Q: The target is a bacterial DUF3387 domain-containing protein.

Target sequence: MARDIRESHRRGEEEGLSQEEIAFYDALAENESAVEIMRDESLRVIAHELLNSLKKNVTVDWSKRESARARMRVLVKKILRKYGYPPDMQDAAVQAVLRQAEELSAQWAS

Starting minibinder: SNEREEREDREIERRNEEVLREHFVKLREHGYSEEEAREIVEANREMMQALLEERRERRRAAQ

Computed backbone of the complex, before any changes:
Amino acid sequence: MARDIRESHRRGEEEGLSQEEIAFYDALAENESAVEIMRDESLRVIAHELLNSLKKNVTVDWSKRESARARMRVLVKKILRKYGYPPDMQDAAVQAVLRQAEELSAQWAS
Amino acid sequence: SNEREEREDREIERRNEEVLREHFVKLREHGYSEEEAREIVEANREMMQALLEERRERRRAAQ
């Protein structure tokens, strides 16, 4: 089901994104307008950067502390701006990304 | 085998360049200045190049 949809996004680069990259890609693509404005390749760039940067910057308790969550929000928004994610959609995308980061980082910190 | 891999890489590079050109146009349509749009596209280009290089390294390691 999800695999069929993702096969249509393939551009000869790789035949399978990591599950963690897919999770961030999906968060970025929740807004259909963002998908129309950006191509799959650009969204993959952002998803890859989010995964790498968040993995380097999370702490075990980041989701439980307001200051740590605020720093992660700033980091995510900086990445979205750097790679040109539509500004009017950024706040919603930040929330979706942080939700995914919370789920994934439970596996990183275990 | 090397010729096929080189052809695939050139195809990826060509598509990446097409994506970057489209993104530049979209940014300009949405009010970004030429300087701002160029800066964003350059950041994307750098990452796309890095991802392609990682792909090449993985193929070498697997062969």

All structures and binding effects here are computed estimates that experiments would have to confirm.

The first design makes the binder swaps Y32R and L51M. Y32, in a loop, rests on target P87, and L51, in helix 2, on target H48. Is the pair favourable for binding?

A: Yes, it is predicted to be favourable and becomes the current lead. M51 reaches target R44, V45 and H48, while R32 only grazes target Y85 and P87. Flexible methionine may fit this surface better, but neither swap is tried alone.

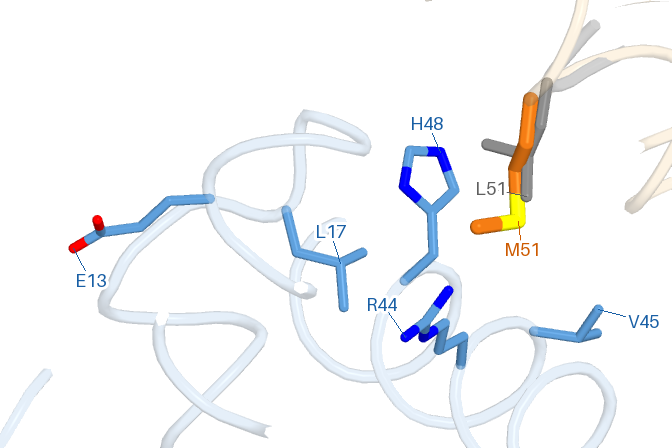
L51M is shown near target R44, V45 and H48, with the old side chain gray, the new one orange and target residues blue. Here and below, any dashes link polar atoms that lie close in one sampled model; the text goes by what most predictions agree on, which may be fewer bonds.

Q: In helix 2, N44 touches target Y83 and hydrogen-bonds to its backbone, while A50 has no stable contact. Do N44L and A50L reduce the binder's hold?

A: Yes, the predicted hold is reduced. L44 lies against target S42, V45 and Y83, and L50 finds no partner. Leucine's side chain cannot hydrogen-bond, which may explain the loss.

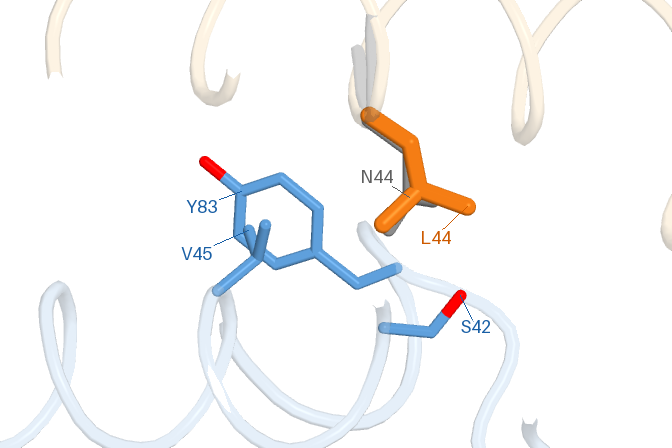
N44L is shown with target S42, V45 and Y83.

Q: H23, in helix 1, only brushes target M38, S42, Y83 and G84. What does H23F do to the strength of the complex?

A: It strengthens the modelled complex and joins the current lead. F23 settles against target M38 and S42, where a nonpolar ring probably packs better. Binder N44 also gains a hydrogen bond to target S42, and binder R32 one to the backbone of target Y85.

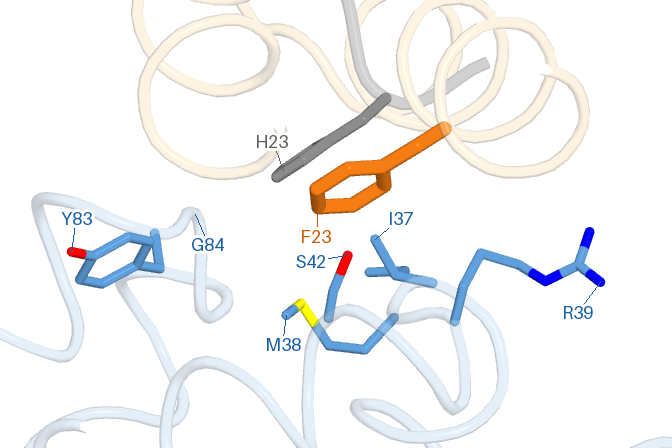
H23F is shown with target M38, S42, Y83 and G84.

Q: Binder N44 now bonds to target S42 and Y83, and its helix neighbour M47 touches target V45 and Y83. Where does a design with N44F and M47K stand against the current lead?

A: Behind it in predicted binding. F44 contacts target S42, V45, I46 and Y83, and K47 adds a salt bridge to target E49. These gains apparently cannot offset losing asparagine's hydrogen bonds and some packing elsewhere.

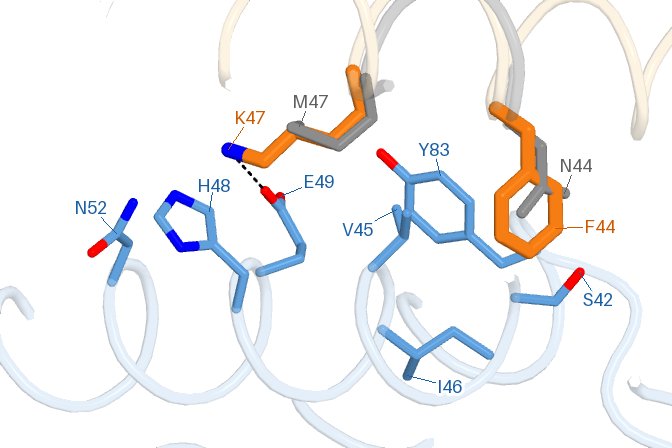
N44F and M47K are shown with target S42, V45, I46, E49 and Y83.

Q: E11, in helix 1, makes no lasting target contact. Does the E11A design bind less well than the current lead?

A: No, it is expected to bind about as well, probably because alanine also stays off the interface. The swap is not kept.

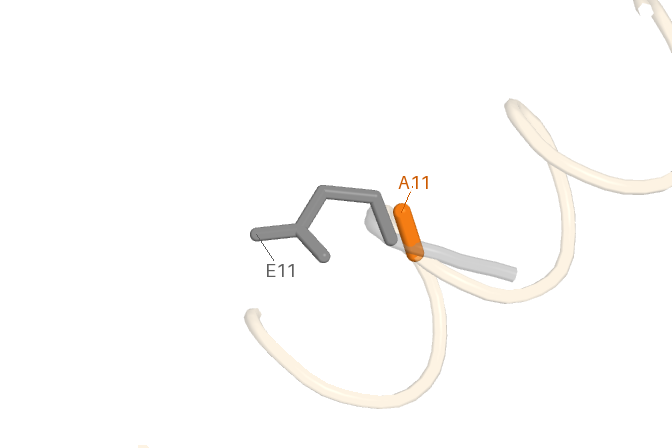
E11A is shown with no target residue close enough to draw.

Q: Loop residue R32 bonds to the backbone of target Y85 and touches P87, while A43, in helix 2, sits against target K82 and Y83. Do R32M and A43E help or harm?

A: They harm predicted binding badly. E43 forms a salt bridge with target K82, but M32 loses the loop's contacts, and binder N44 loses its bond to target S42. Either the missing bonds or the bulkier, charged glutamate could be responsible.

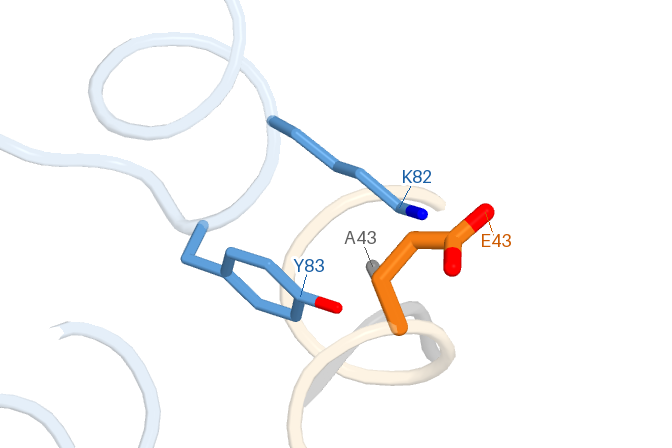
A43E is shown with target K82 and Y83.

Q: In helix 1, N16 grazes target E41, and F23 rests on target M38 and S42. Is N16T with F23W a favourable change?

A: No, the prediction is unfavourable. W23 touches target M38, R39 and G84 and hydrogen-bonds to S42, while T16 makes no stable contact. Binder R15 loses a salt bridge to target E41, which may matter, though either swap could cause that.

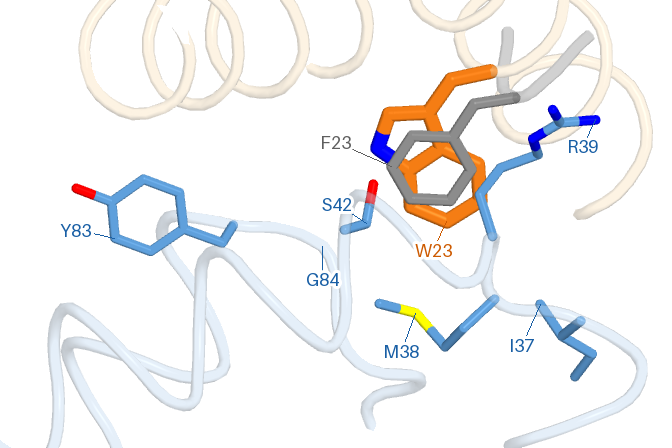
F23W is shown with target M38, R39, S42 and G84.

Q: E5, early in helix 1, has no regular partner on the target. Does E5H loosen the hold?

A: No, the computed hold is essentially unaffected, and the current lead stays. Histidine finds no partner either, so this position probably matters little.

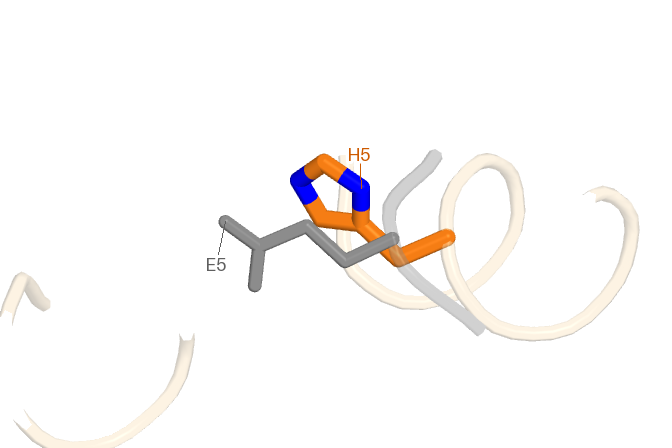
E5H is shown without any target residue nearby.

Q: Back at binder F23, against target M38 and S42, what does F23I do to the strength of the complex?

A: Nothing notable is predicted, so F23 remains. I23 leans on target R39 instead, and binder M47 picks up target E49. A hydrophobic side chain apparently can serve here without being aromatic.

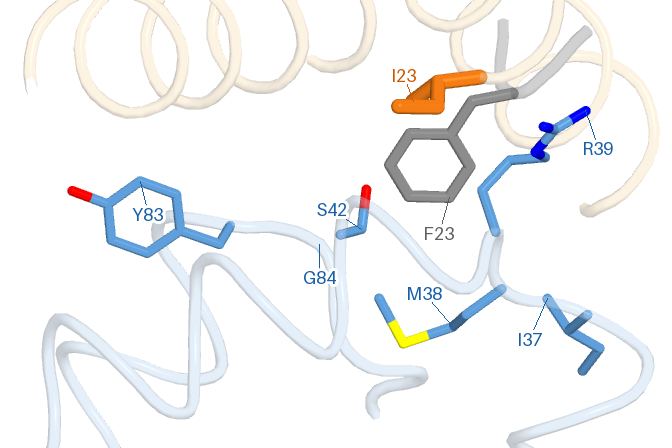
F23I is shown with target M38, R39 and S42.

Q: In helix 2, M51 covers target V45 and H48, and R55 skims target E15. Where do M51Q and R55M leave the design?

A: Far behind the current lead in predicted binding. Q51 hardly reaches target V45 and H48, M55 has no stable contact, and binder E54 loses its hydrogen bond to target H48. Lost nonpolar packing is a plausible cause.

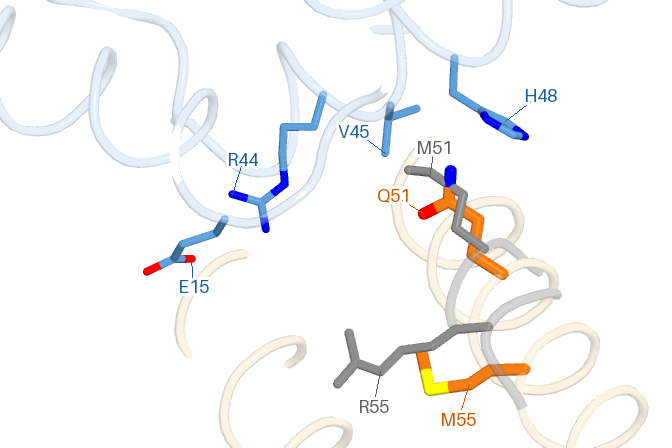
M51Q and R55M are shown with target E15, V45 and H48.

Q: M51H alone replaces that methionine on target V45 and H48. Does this design bind less well?

A: Yes, much less well in the prediction. H51 only brushes target E15, and the bond from binder E54 to target H48 disappears again. A rigid, polar ring seems a poor substitute for a pliable, nonpolar chain.

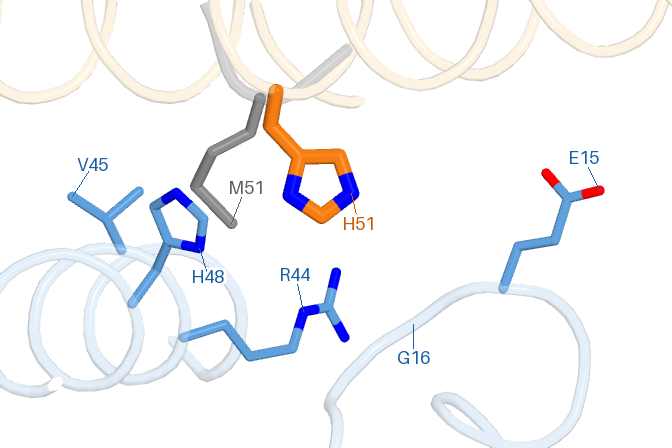
M51H is shown with target E15, V45 and H48.

Q: I12, in helix 1, has no persistent target contact. Does I12Y help or harm binding?

A: Neither, really, as modelled, and it is not carried forward. Y12 stays off the target. Binder R32 gains a bond to the backbone of target G84, without evident benefit.

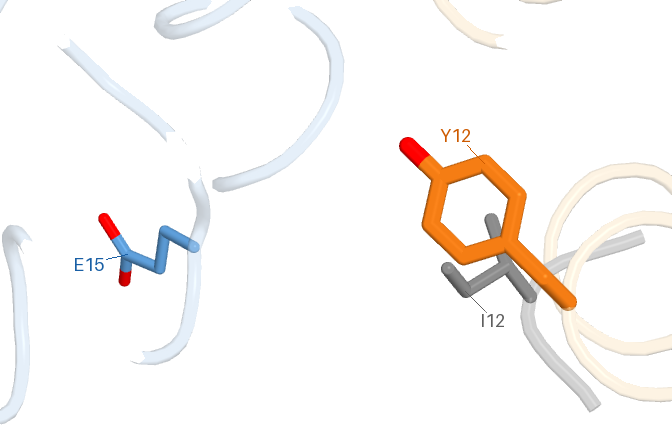
I12Y is shown with target E15.

Q: Returning to binder M51 on target V45 and H48, is M51Q favourable by itself?

A: No, it is predicted to be strongly unfavourable, even without R55M. Q51 still touches target H48 but leaves V45, and binder E54 loses its hydrogen bond. Glutamine is about as long as methionine, so its polarity is the likely problem.

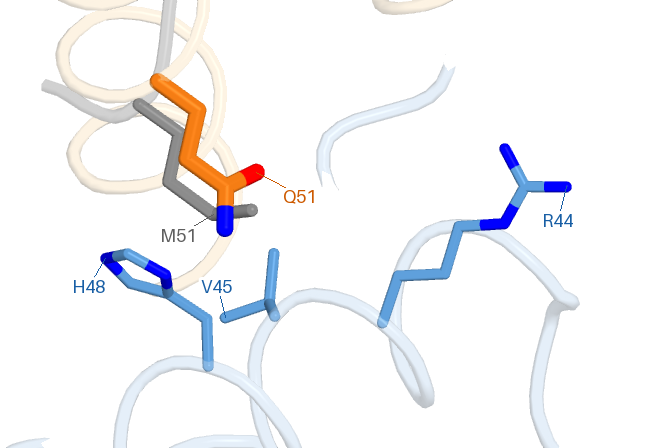
M51Q is shown with target R44, V45 and H48.

Q: E54, in helix 2, supplies that hydrogen bond to target H48. Does E54M reduce the hold?

A: No, the expected hold is about the same, and E54 stays. M54 lies against target H48, so packing may replace the bond, or the bond may be worth little. This suggests the losses at binder position 51 stem mainly from its own packing.

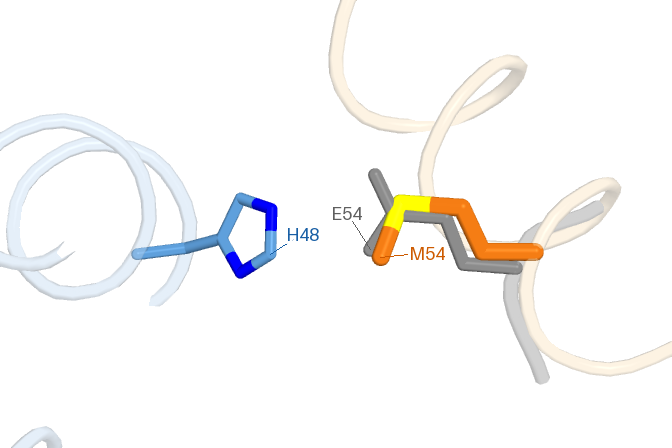
E54M is shown with target H48.

Q: In helix 2, I40 sits on target Y83 and G84, and E54 bonds to target H48. What do I40E and E54Q do to the complex?

A: They greatly weaken it in the prediction. The binder cannot be placed reliably, so there are no contacts to explain the result. Burying a charge in place of isoleucine is the likelier cause, since position 54 tolerates methionine, but neither swap is isolated.

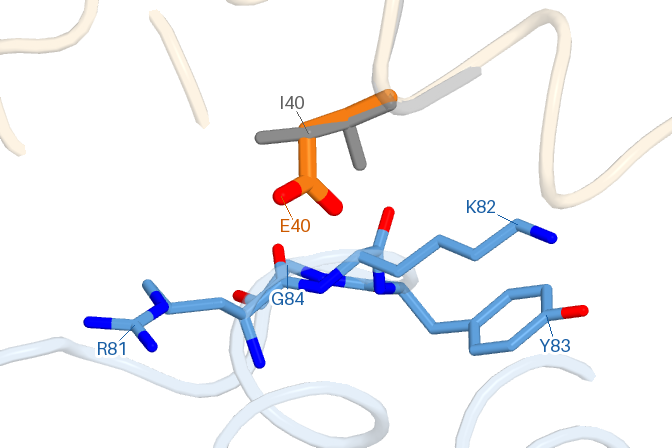
I40E is shown with target K82, Y83 and G84, with the variant laid onto the earlier design's pose.

Q: Binder F23 touches target M38 and S42, and binder N44 bonds to target S42 and Y83. Where does a design with F23L and N44V stand?

A: Far behind the current lead in computed binding. The binder shifts, putting L23 on target V45 and leaving V44 scarcely touching target Y83. Binder R32 also loses its backbone bond. Asparagine's hydrogen bonds may help set the binder's position, though F23L could contribute to the shift.

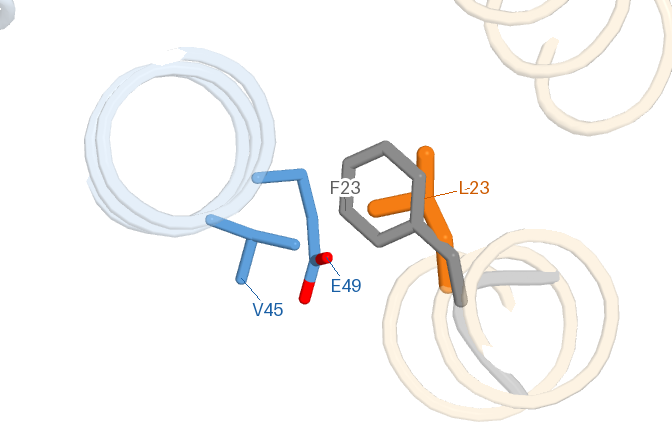
F23L is shown with target V45 and E49, with the old binder laid onto the new pose.

Q: Which design is best overall?

A: The one carrying Y32R, L51M and H23F. It is predicted to bind far better than the start, with a confidently modelled interface.

Final sequence: SNEREEREDREIERRNEEVLREFFVKLREHGRSEEEAREIVEANREMMQAMLEERRERRRAAQ

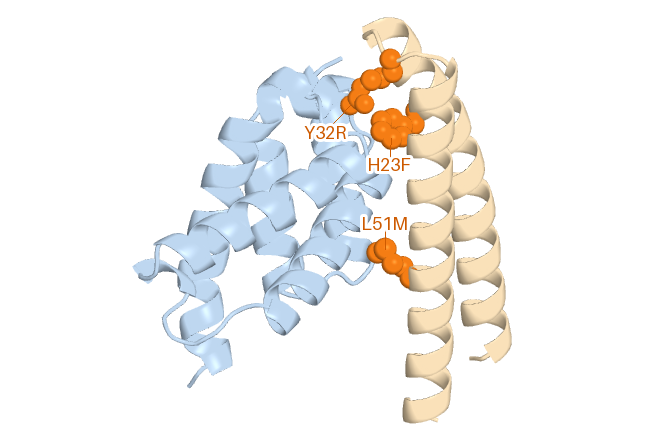
The whole final complex is shown with the target pale blue, the binder pale orange and the H23F, Y32R and L51M side chains as orange spheres.

Q: What does this target want from a binder?

A: The predictions favour a mostly nonpolar face on helix 2, with I40, A43, M47, M48 and M51 covering target V45, H48 and K82 to G84. The clearest preference is for methionine over polar residues at binder position 51. Within that face, asparagine seems to suit position 44, bonding to target S42 and the Y83 backbone. Every design replacing it falls behind, though each carries a second swap.

On helix 1, they favour phenylalanine or isoleucine at 23. Nearby, binder V19 and H30 add packing, while R15 and E22 form salt bridges with target E41 and R39. In the loop, binder R32 engages target Y85 and P87. Binder positions 5, 11, 12 and 54 tolerate the single swaps tried.

The predictions argue against glutamine or histidine at binder position 51 and, less certainly, against hydrophobic residues at 44, glutamate at 40 or 43, tryptophan at 23 and methionine at 32. They favour preserving the existing packing and hydrogen bonds over trading them for a new salt bridge.